Scientist: The surface this binder covers takes in strands, loops and a charged stretch of helix on a dodecin domain-containing protein from Halomonadaceae.

The target sequence is: MKSATVRVRDAIGGYAATLQGQRATCAWSHEEAARRVAQKVYGDTVDVVNDYLRDSDVAAGVRYRYHITHATDQSEVN

The starting minibinder, 91 residues long, is: GDGDGGLPANFNISGVSEVADTLVVKNPSPEERKLAKKVKRAFKKSKTFKDFNRSLDELKYRERLSRKENNFVWKVSRRLRLRAMRKLRQQ

The two are predicted to dock like this:
Amino acid sequence: MKSATVRVRDAIGGYAATLQGQRATCAWSHEEAARRVAQKVYGDTVDVVNDYLRDSDVAAGVRYRYHITHATDQSEVN
Amino acid sequence: GDGDGGLPANFNISGVSEVADTLVVKNPSPEERKLAKKVKRAFKKSKTFKDFNRSLDELKYRERLSRKENNFVWKVSRRLRLRAMRKLRQQ
């Protein structure tokens, strides 16, 4: 299991999330924006957990923070 | 168009507030039951997804939710948003 942090900002008409040089947006949910960018980086099922902002996030203009974990396999229904 | 179902954050969701009435949380603890009711109420009172998001953030800080409690709130909220998006796309 690997983890990462996604930082999300307000953007015109929605939310913009960044992770490892990738960017994704969502017009209606900062959680969904975070999920989209995490899926771009990991390509698989991800677990997206809302987190409390850190002081460094606020200083950088970040409005939302997510902790991402990803499975190393795509679980199958047996 | 709206090919990916990405409605604006200020899009009116009042027309699909009933999705909260049908969402079932499996085997909730008493605390999870209370939190789920608050999340559902927040959804039903919200006019937009942006209002809903704000309400959840306020709930987190107002009640000083633990990491586990906040994770539960957002998992319920995701189920509500997905159901709402599905209904809105069908209209």

How do they meet?

Colleague: Mainly through the binder's third and fourth helices, which reach from target Trp28 to target Tyr52. All the structures and outcomes here are computed predictions, with no experimental check.

Scientist: Tell me whether Phe49 to Val with Lys75 to Arg affects how the binder binds the target.

Colleague: It seems to: predicted binding weakens greatly. In the starting design, binder Phe49 rests against target Trp28, and binder Lys75 forms a salt bridge with target Asp47. The variant cannot be placed reliably. Valine may be too short to reach the tryptophan, but either replacement could be responsible.

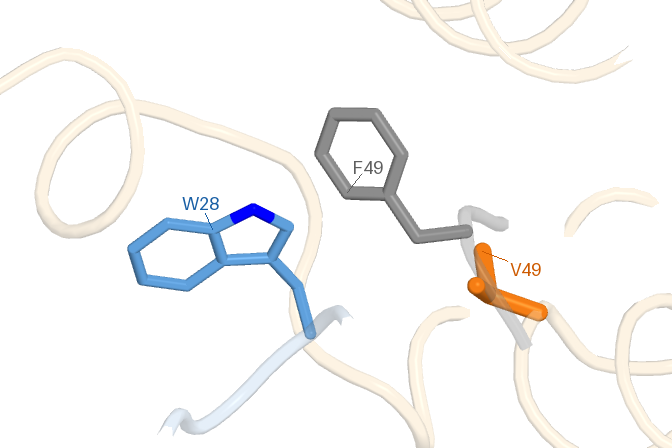
Binder Phe49 to Val beside target Trp28, with the old side chain gray, the new one orange and the target blue. These views use one predicted model apiece and draw its polar contacts as dashes; the description keeps to bonds found in a majority of the models.

Scientist: Could Asn70 to Gln give the binder a tighter hold?

Colleague: No, a far looser hold is predicted. Binder Asn70, in helix 4, hydrogen bonds to the backbone and side chain of target Asn50. Glutamine offers the same amide one carbon farther out, which may spoil that geometry, and no dependable complex emerges.

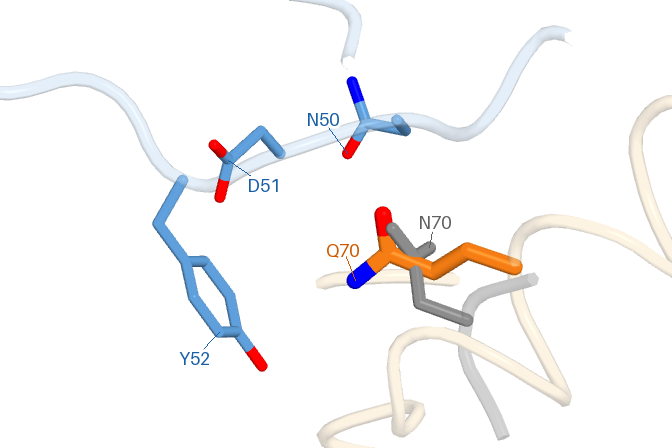
Binder Asn70 to Gln, with target Asn50, Asp51 and Tyr52.

Scientist: I'm thinking about Asn71 to Arg for the binder. Worth it?

Colleague: Probably, yes. A gain in binding is predicted. The asparagine, in helix 4, lies against target Val49. Arginine keeps that contact and takes over the salt bridge to target Asp47 from binder Lys75, while binder Arg81 gains contact with target Ser29. A long stem with a positive tip seems suited to a hydrophobic residue beside an acid. This variant becomes the running best.

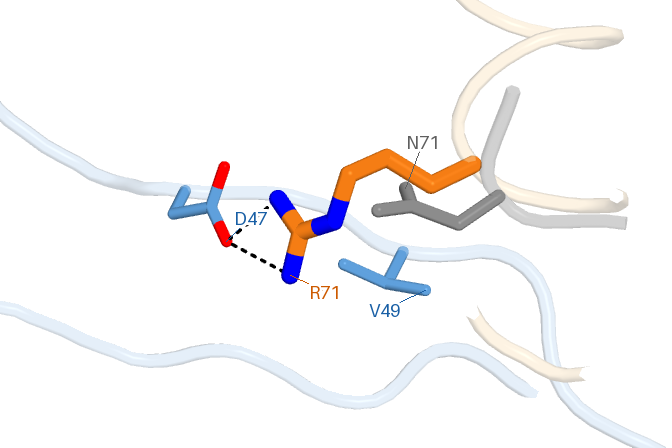
Binder Asn71 to Arg, with target Asp47 and Val49.

Scientist: Tell me whether Gly3 to Asp with Lys60 to Phe affects binding.

Colleague: It seems to: modelled binding weakens. Binder position 3, in a loop, has no lasting target contact either way. Binder Lys60, in helix 3, hydrogen bonds to target Asn50 and the backbone of target Asp51. Phenylalanine lies against both and keeps the backbone bond to target Tyr52, but its ring cannot donate hydrogen bonds. Binder Asn70 and Trp74 also lose target Asn50, so a disturbed polar network is plausible, though neither replacement is isolated.

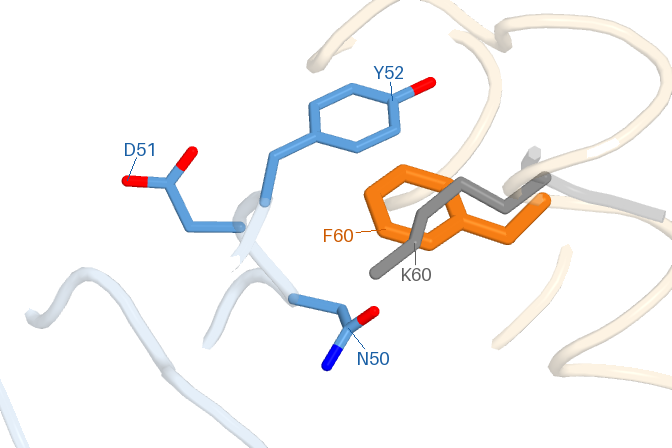
Binder Lys60 to Phe, with target Asn50, Asp51 and Tyr52.

Scientist: Could Phe49 to Arg with Leu65 to Tyr tighten the binder's hold?

Colleague: No, the computed hold is much looser. Binder Phe49 meets target Trp28 from helix 3, while the loop backbone at binder Leu65 hydrogen bonds to target Tyr52. The variant's position is uncertain. Trading a ring for a charge may hurt, but so may the bulkier loop residue.

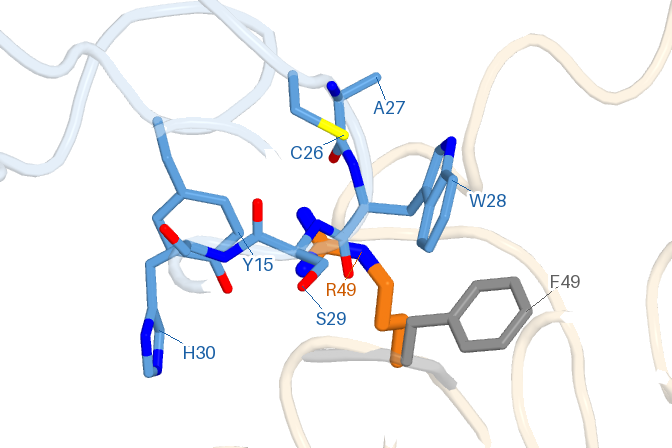
Binder Phe49 to Arg, overlaid on the earlier design's pose, near target Tyr15, Trp28 and His30.

Scientist: What about Phe49 to Asp by itself? Worth it?

Colleague: Probably not; binding is predicted to fall sharply. The ring that met target Trp28 gives way to a short acid, and the binder finds no convincing fit. This replacement stands alone, so it points more directly to a need for nonpolar surface against the tryptophan.

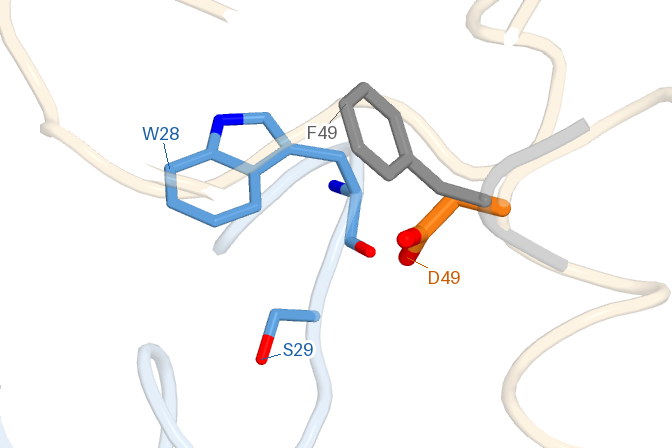
Binder Phe49 to Asp, overlaid on the earlier design's pose, with target Trp28 and Ser29.

Scientist: Tell me whether Trp74 to Asn affects binding.

Colleague: It seems to: predicted binding is far weaker. From helix 4, binder Trp74 spans target His30 and Glu31 on the helix and target Asn50 on a strand. Asparagine is probably too small to bridge them, and the variant has no well-defined placement.

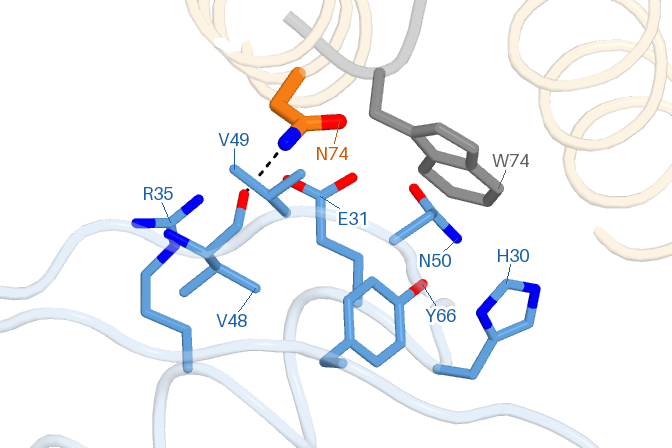
Binder Trp74 to Asn, with target residues including His30, Glu31 and Asn50.

Scientist: Could Asn53 to Tyr give a tighter hold?

Colleague: No, a much looser one is expected. In the running best, binder Asn53 in helix 3 hydrogen bonds to target Tyr15 and the backbone of target Trp28, and touches target His30. With tyrosine there is no trustworthy arrangement, perhaps because its ring crowds a site that fits a small amide.

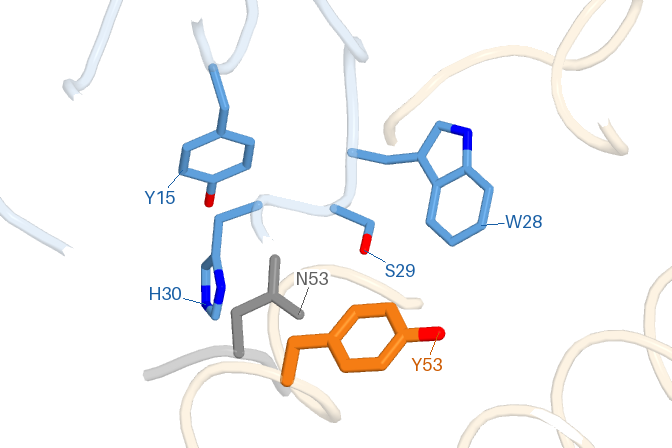
Binder Asn53 to Tyr, with target Tyr15, Trp28, Ser29 and His30.

Scientist: I'm considering Ala9 to Trp with Glu18 to Gly. Worth it?

Colleague: Probably, yes. Binding is predicted to improve. Binder Ala9, in a loop, shares a backbone hydrogen bond with target Ala27. Tryptophan instead settles against target Gly13, where the lack of a side chain may leave room for a flat ring. Binder position 18, in helix 1, has no persistent target contact before or after. The credit cannot be divided, and both replacements enter the running best.

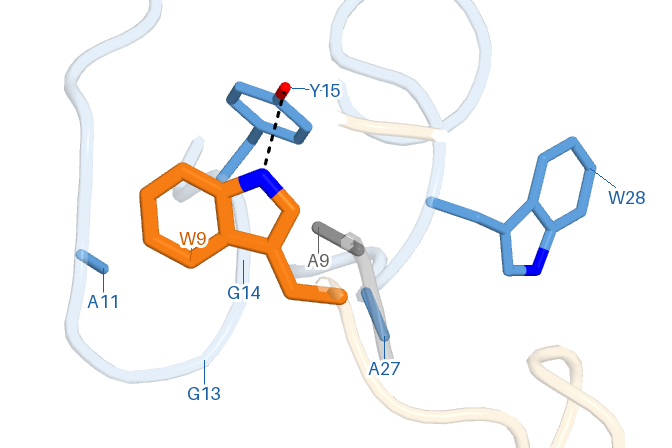
Binder Ala9 to Trp, with target residues including Gly13, Tyr15 and Ala27.

Scientist: Tell me whether Asn53 to Leu with Trp74 to Phe affects binding.

Colleague: It seems to: computed binding drops steeply, and the new contacts cannot be read with confidence. Leucine cannot make the asparagine's hydrogen bonds to target Tyr15 and Trp28, and phenylalanine offers less surface to target His30, Glu31 and Asn50. Either loss might be enough.

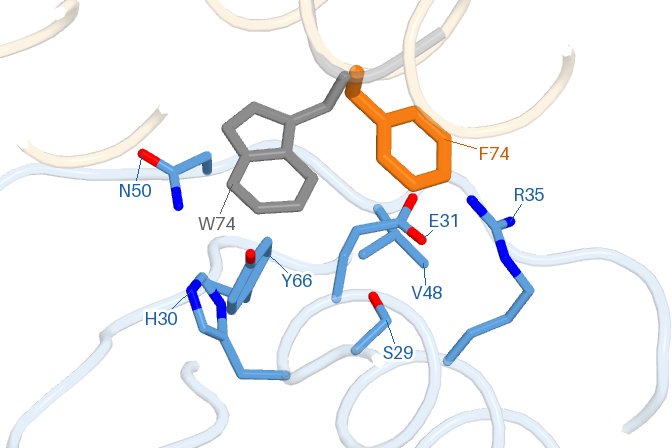
Binder Trp74 to Phe, overlaid on the earlier design's pose, near target His30, Glu31 and Asn50.

Scientist: Could Phe49 to Leu strengthen the hold?

Colleague: No, the predicted hold is far looser. Leucine is still hydrophobic, yet the binder no longer docks convincingly. Taken with the other variants here, that suggests target Trp28 needs the reach or flat face of an aromatic ring, beyond mere greasiness.

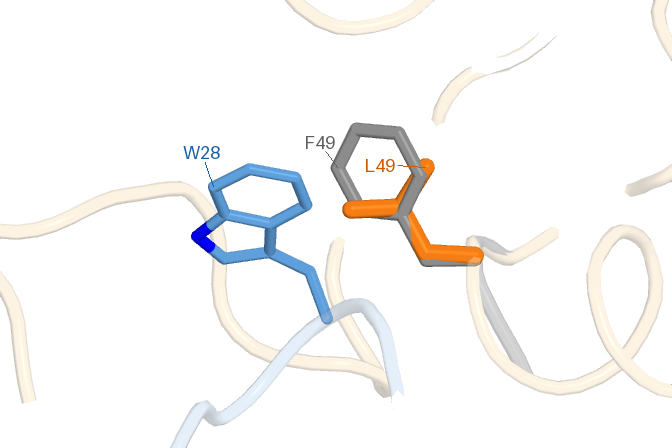
Binder Phe49 to Leu, overlaid on the earlier design's pose, with target Trp28.

Scientist: Would Arg67 to His be worthwhile?

Colleague: Probably not; a large fall in binding is predicted. Binder Arg67, in helix 4, lies along target Val49 and His67 and forms a salt bridge with target Asp51. The new histidine, shorter and mostly neutral, only grazes target Val49, Asn50 and Asp51, so lost reach and charge are likely causes. Elsewhere, binder Tyr61 gains a hydrogen bond to the backbone of target Leu53, while binder Arg81 loses its bond to that of target Trp28.

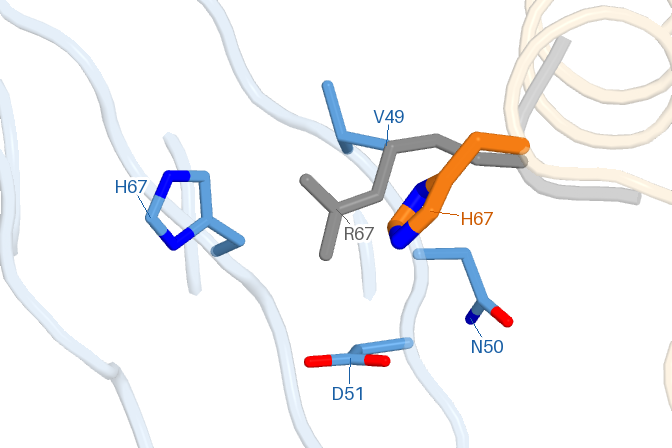
Binder Arg67 to His, with target Val49, Asn50, Asp51 and His67.

Scientist: Tell me whether Phe11 to Val affects binding.

Colleague: It seems to: predicted binding improves greatly. Neither side chain at this binder loop position stays in touch with the target, so direct contacts don't explain it. Elsewhere, the backbone of binder Pro8 gains a hydrogen bond to target Trp28, and binder Asp57 gains one to target His30. Binder Arg81 comes against target Glu32 but loses its bond to the backbone of target Trp28. The smaller residue may let the loop settle differently. This is now the running best.

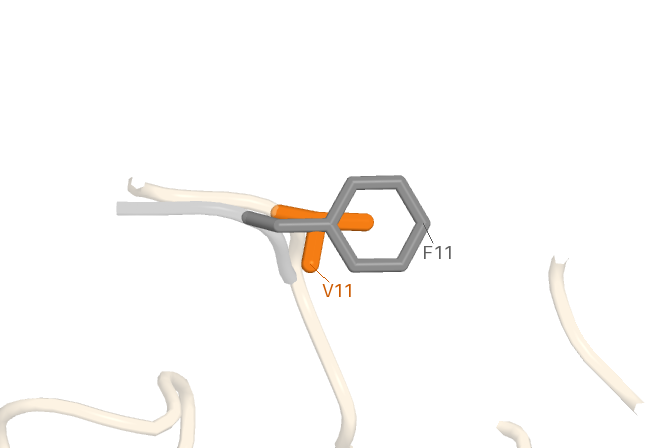
Binder Phe11 to Val, with no target residue near enough to be drawn.

Scientist: Could Arg78 to Asp give a tighter hold?

Colleague: No, the modelled hold is much looser. Binder Arg78, in helix 4, pairs with target Glu32 but also sits near the positive target Arg35. An acid might seem to relieve that repulsion, yet no reliable complex results. Aspartate probably trades the salt bridge for repulsion from the glutamate.

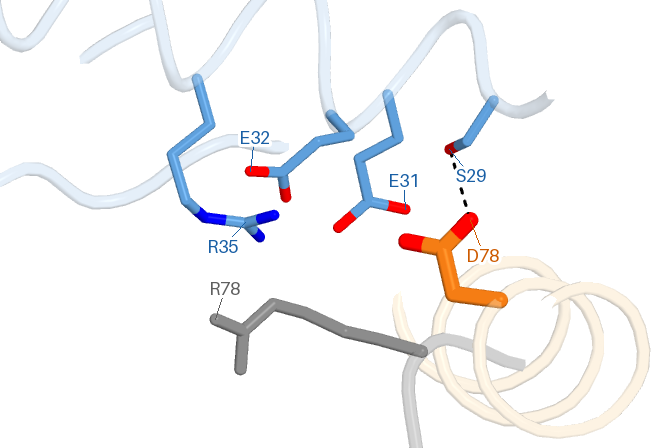
Binder Arg78 to Asp, with target Ser29, Glu31, Glu32 and Arg35.

Scientist: I'm thinking about Lys60 to Glu. Worth it?

Colleague: Probably not; binding is predicted to fall heavily, leaving the binder's placement unresolved. Lysine donates hydrogen bonds to target Asn50 and the backbone of target Asp51. Glutamate cannot, and it brings negative charge near that aspartate. Like the phenylalanine variant, this fits a need for a donor.

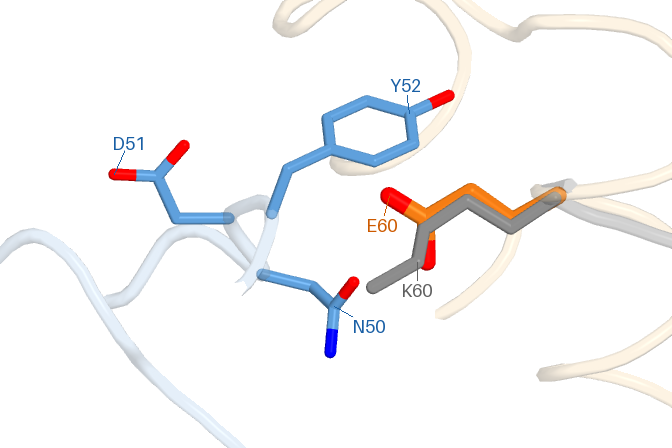
Binder Lys60 to Glu, overlaid on the earlier design's pose, with target Asn50, Asp51 and Tyr52.

Scientist: Tell me whether Trp9 to Ala with Arg81 to Met affects binding.

Colleague: It seems to: computed binding weakens. Alanine gives up target Gly13 and restores the backbone bond with target Ala27. In helix 4, methionine keeps the arginine's contact with target Trp28 and Ser29 but loses the salt bridge to target Glu32. Hydrogen bonds from binder Pro8, Asn53 and Asp57 to target Trp28, Tyr15 and His30, respectively, also go, although binder Asn53 and Leu82 make new contacts. Either replacement could contribute.

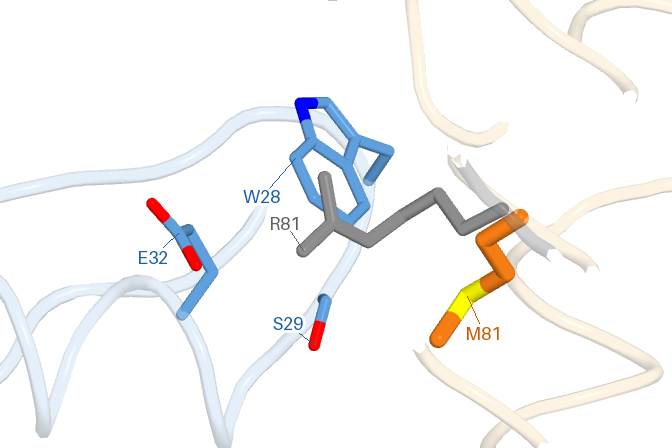
Binder Arg81 to Met, with target Trp28, Ser29 and Glu32.

Scientist: Could Asp2 to Thr with Leu65 to Val tighten the hold?

Colleague: No, a far looser hold is expected. Binder Asp2, in a loop, hydrogen bonds to the backbone of target Cys26 and Ala27 and pairs with target Arg36. Threonine removes the charge, while branched valine might shift the binder backbone that bonds to target Tyr52. The variant has no clear bound position, and the two effects cannot be separated.

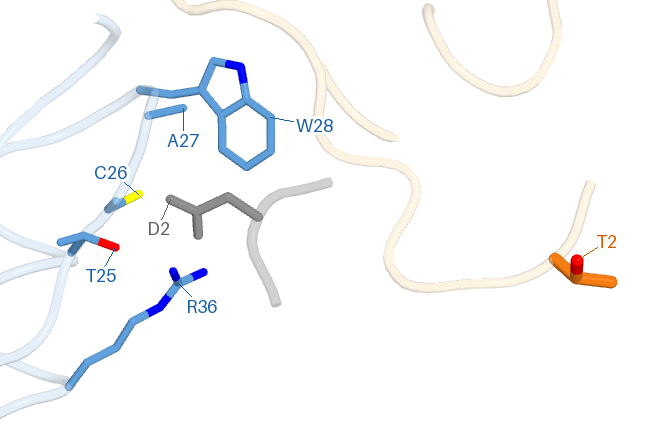
Binder Asp2 to Thr, overlaid on the earlier design's pose, near target Cys26, Ala27 and Arg36.

Scientist: Is Arg71 to Pro worth making?

Colleague: Probably not; a steep loss of binding is predicted. Proline cannot reproduce the arginine's salt bridge to target Asp47 or its reach along target Val49, and it may distort binder helix 4. No credible docking remains.

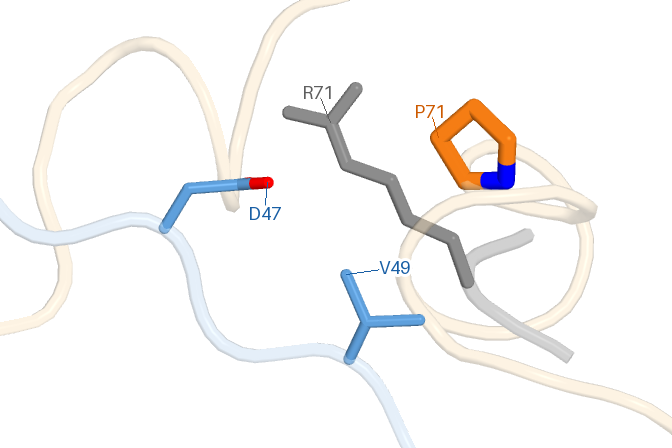
Binder Arg71 to Pro, with target Asp47 and Val49.

Scientist: Tell me whether Arg81 to Gln affects binding.

Colleague: It seems to: predicted binding weakens greatly. Glutamine still touches target Trp28 but loses target Ser29 and the salt bridge to target Glu32, and binder Pro8 loses its hydrogen bond to the tryptophan. Both neutral replacements here lack that salt bridge, which suggests the charge matters.

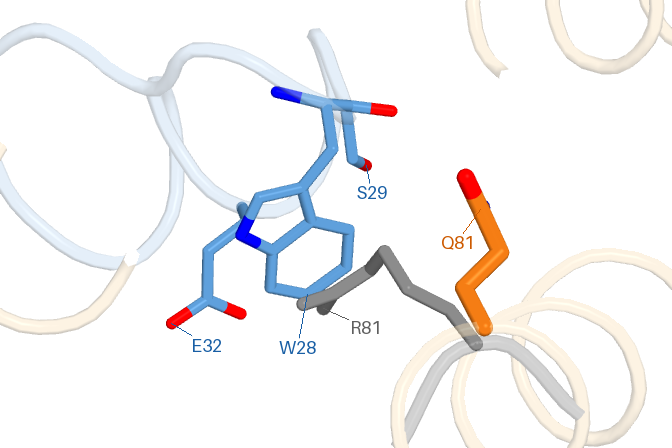
Binder Arg81 to Gln, with target Trp28, Ser29 and Glu32.

Scientist: Which design comes out best overall?

Colleague: The one carrying Asn71 to Arg, Ala9 to Trp, Glu18 to Gly and Phe11 to Val. Its predicted binding is far better than the starting design's, and its interface is modelled with confidence.

Its sequence is: GDGDGGLPWNVNISGVSGVADTLVVKNPSPEERKLAKKVKRAFKKSKTFKDFNRSLDELKYRERLSRKENRFVWKVSRRLRLRAMRKLRQQ

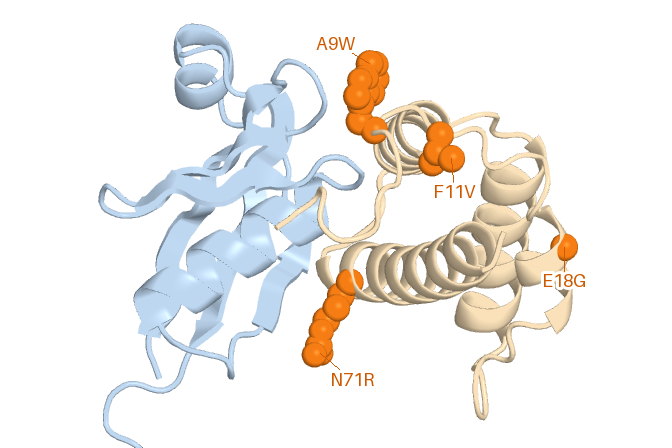
The whole final complex, with the target pale blue, the binder pale orange and side chains that differ from the start as orange spheres.

Scientist: So what does this target want from a binder?

Colleague: The predictions favor aromatic rings at binder Phe49, against target Trp28, and at binder Trp74, across target His30, Glu31 and Asn50. Around them they favor short amides at binder Asn53 and Asn70 and a long hydrogen bond donor at binder Lys60. Arginines suit the target's acids: binder Arg67 for target Asp51, binder Arg71 for target Asp47, and binder Arg78 and Arg81 for target Glu32.

In the binder's opening loop, they prefer valine to phenylalanine at position 11. Binder Asp2 and Trp9 also look useful, though that evidence comes from paired replacements. They argue against shrinking the aromatic anchors, enlarging the amides, neutralizing or reversing the charges that face the target's acids, and putting proline into helix 4.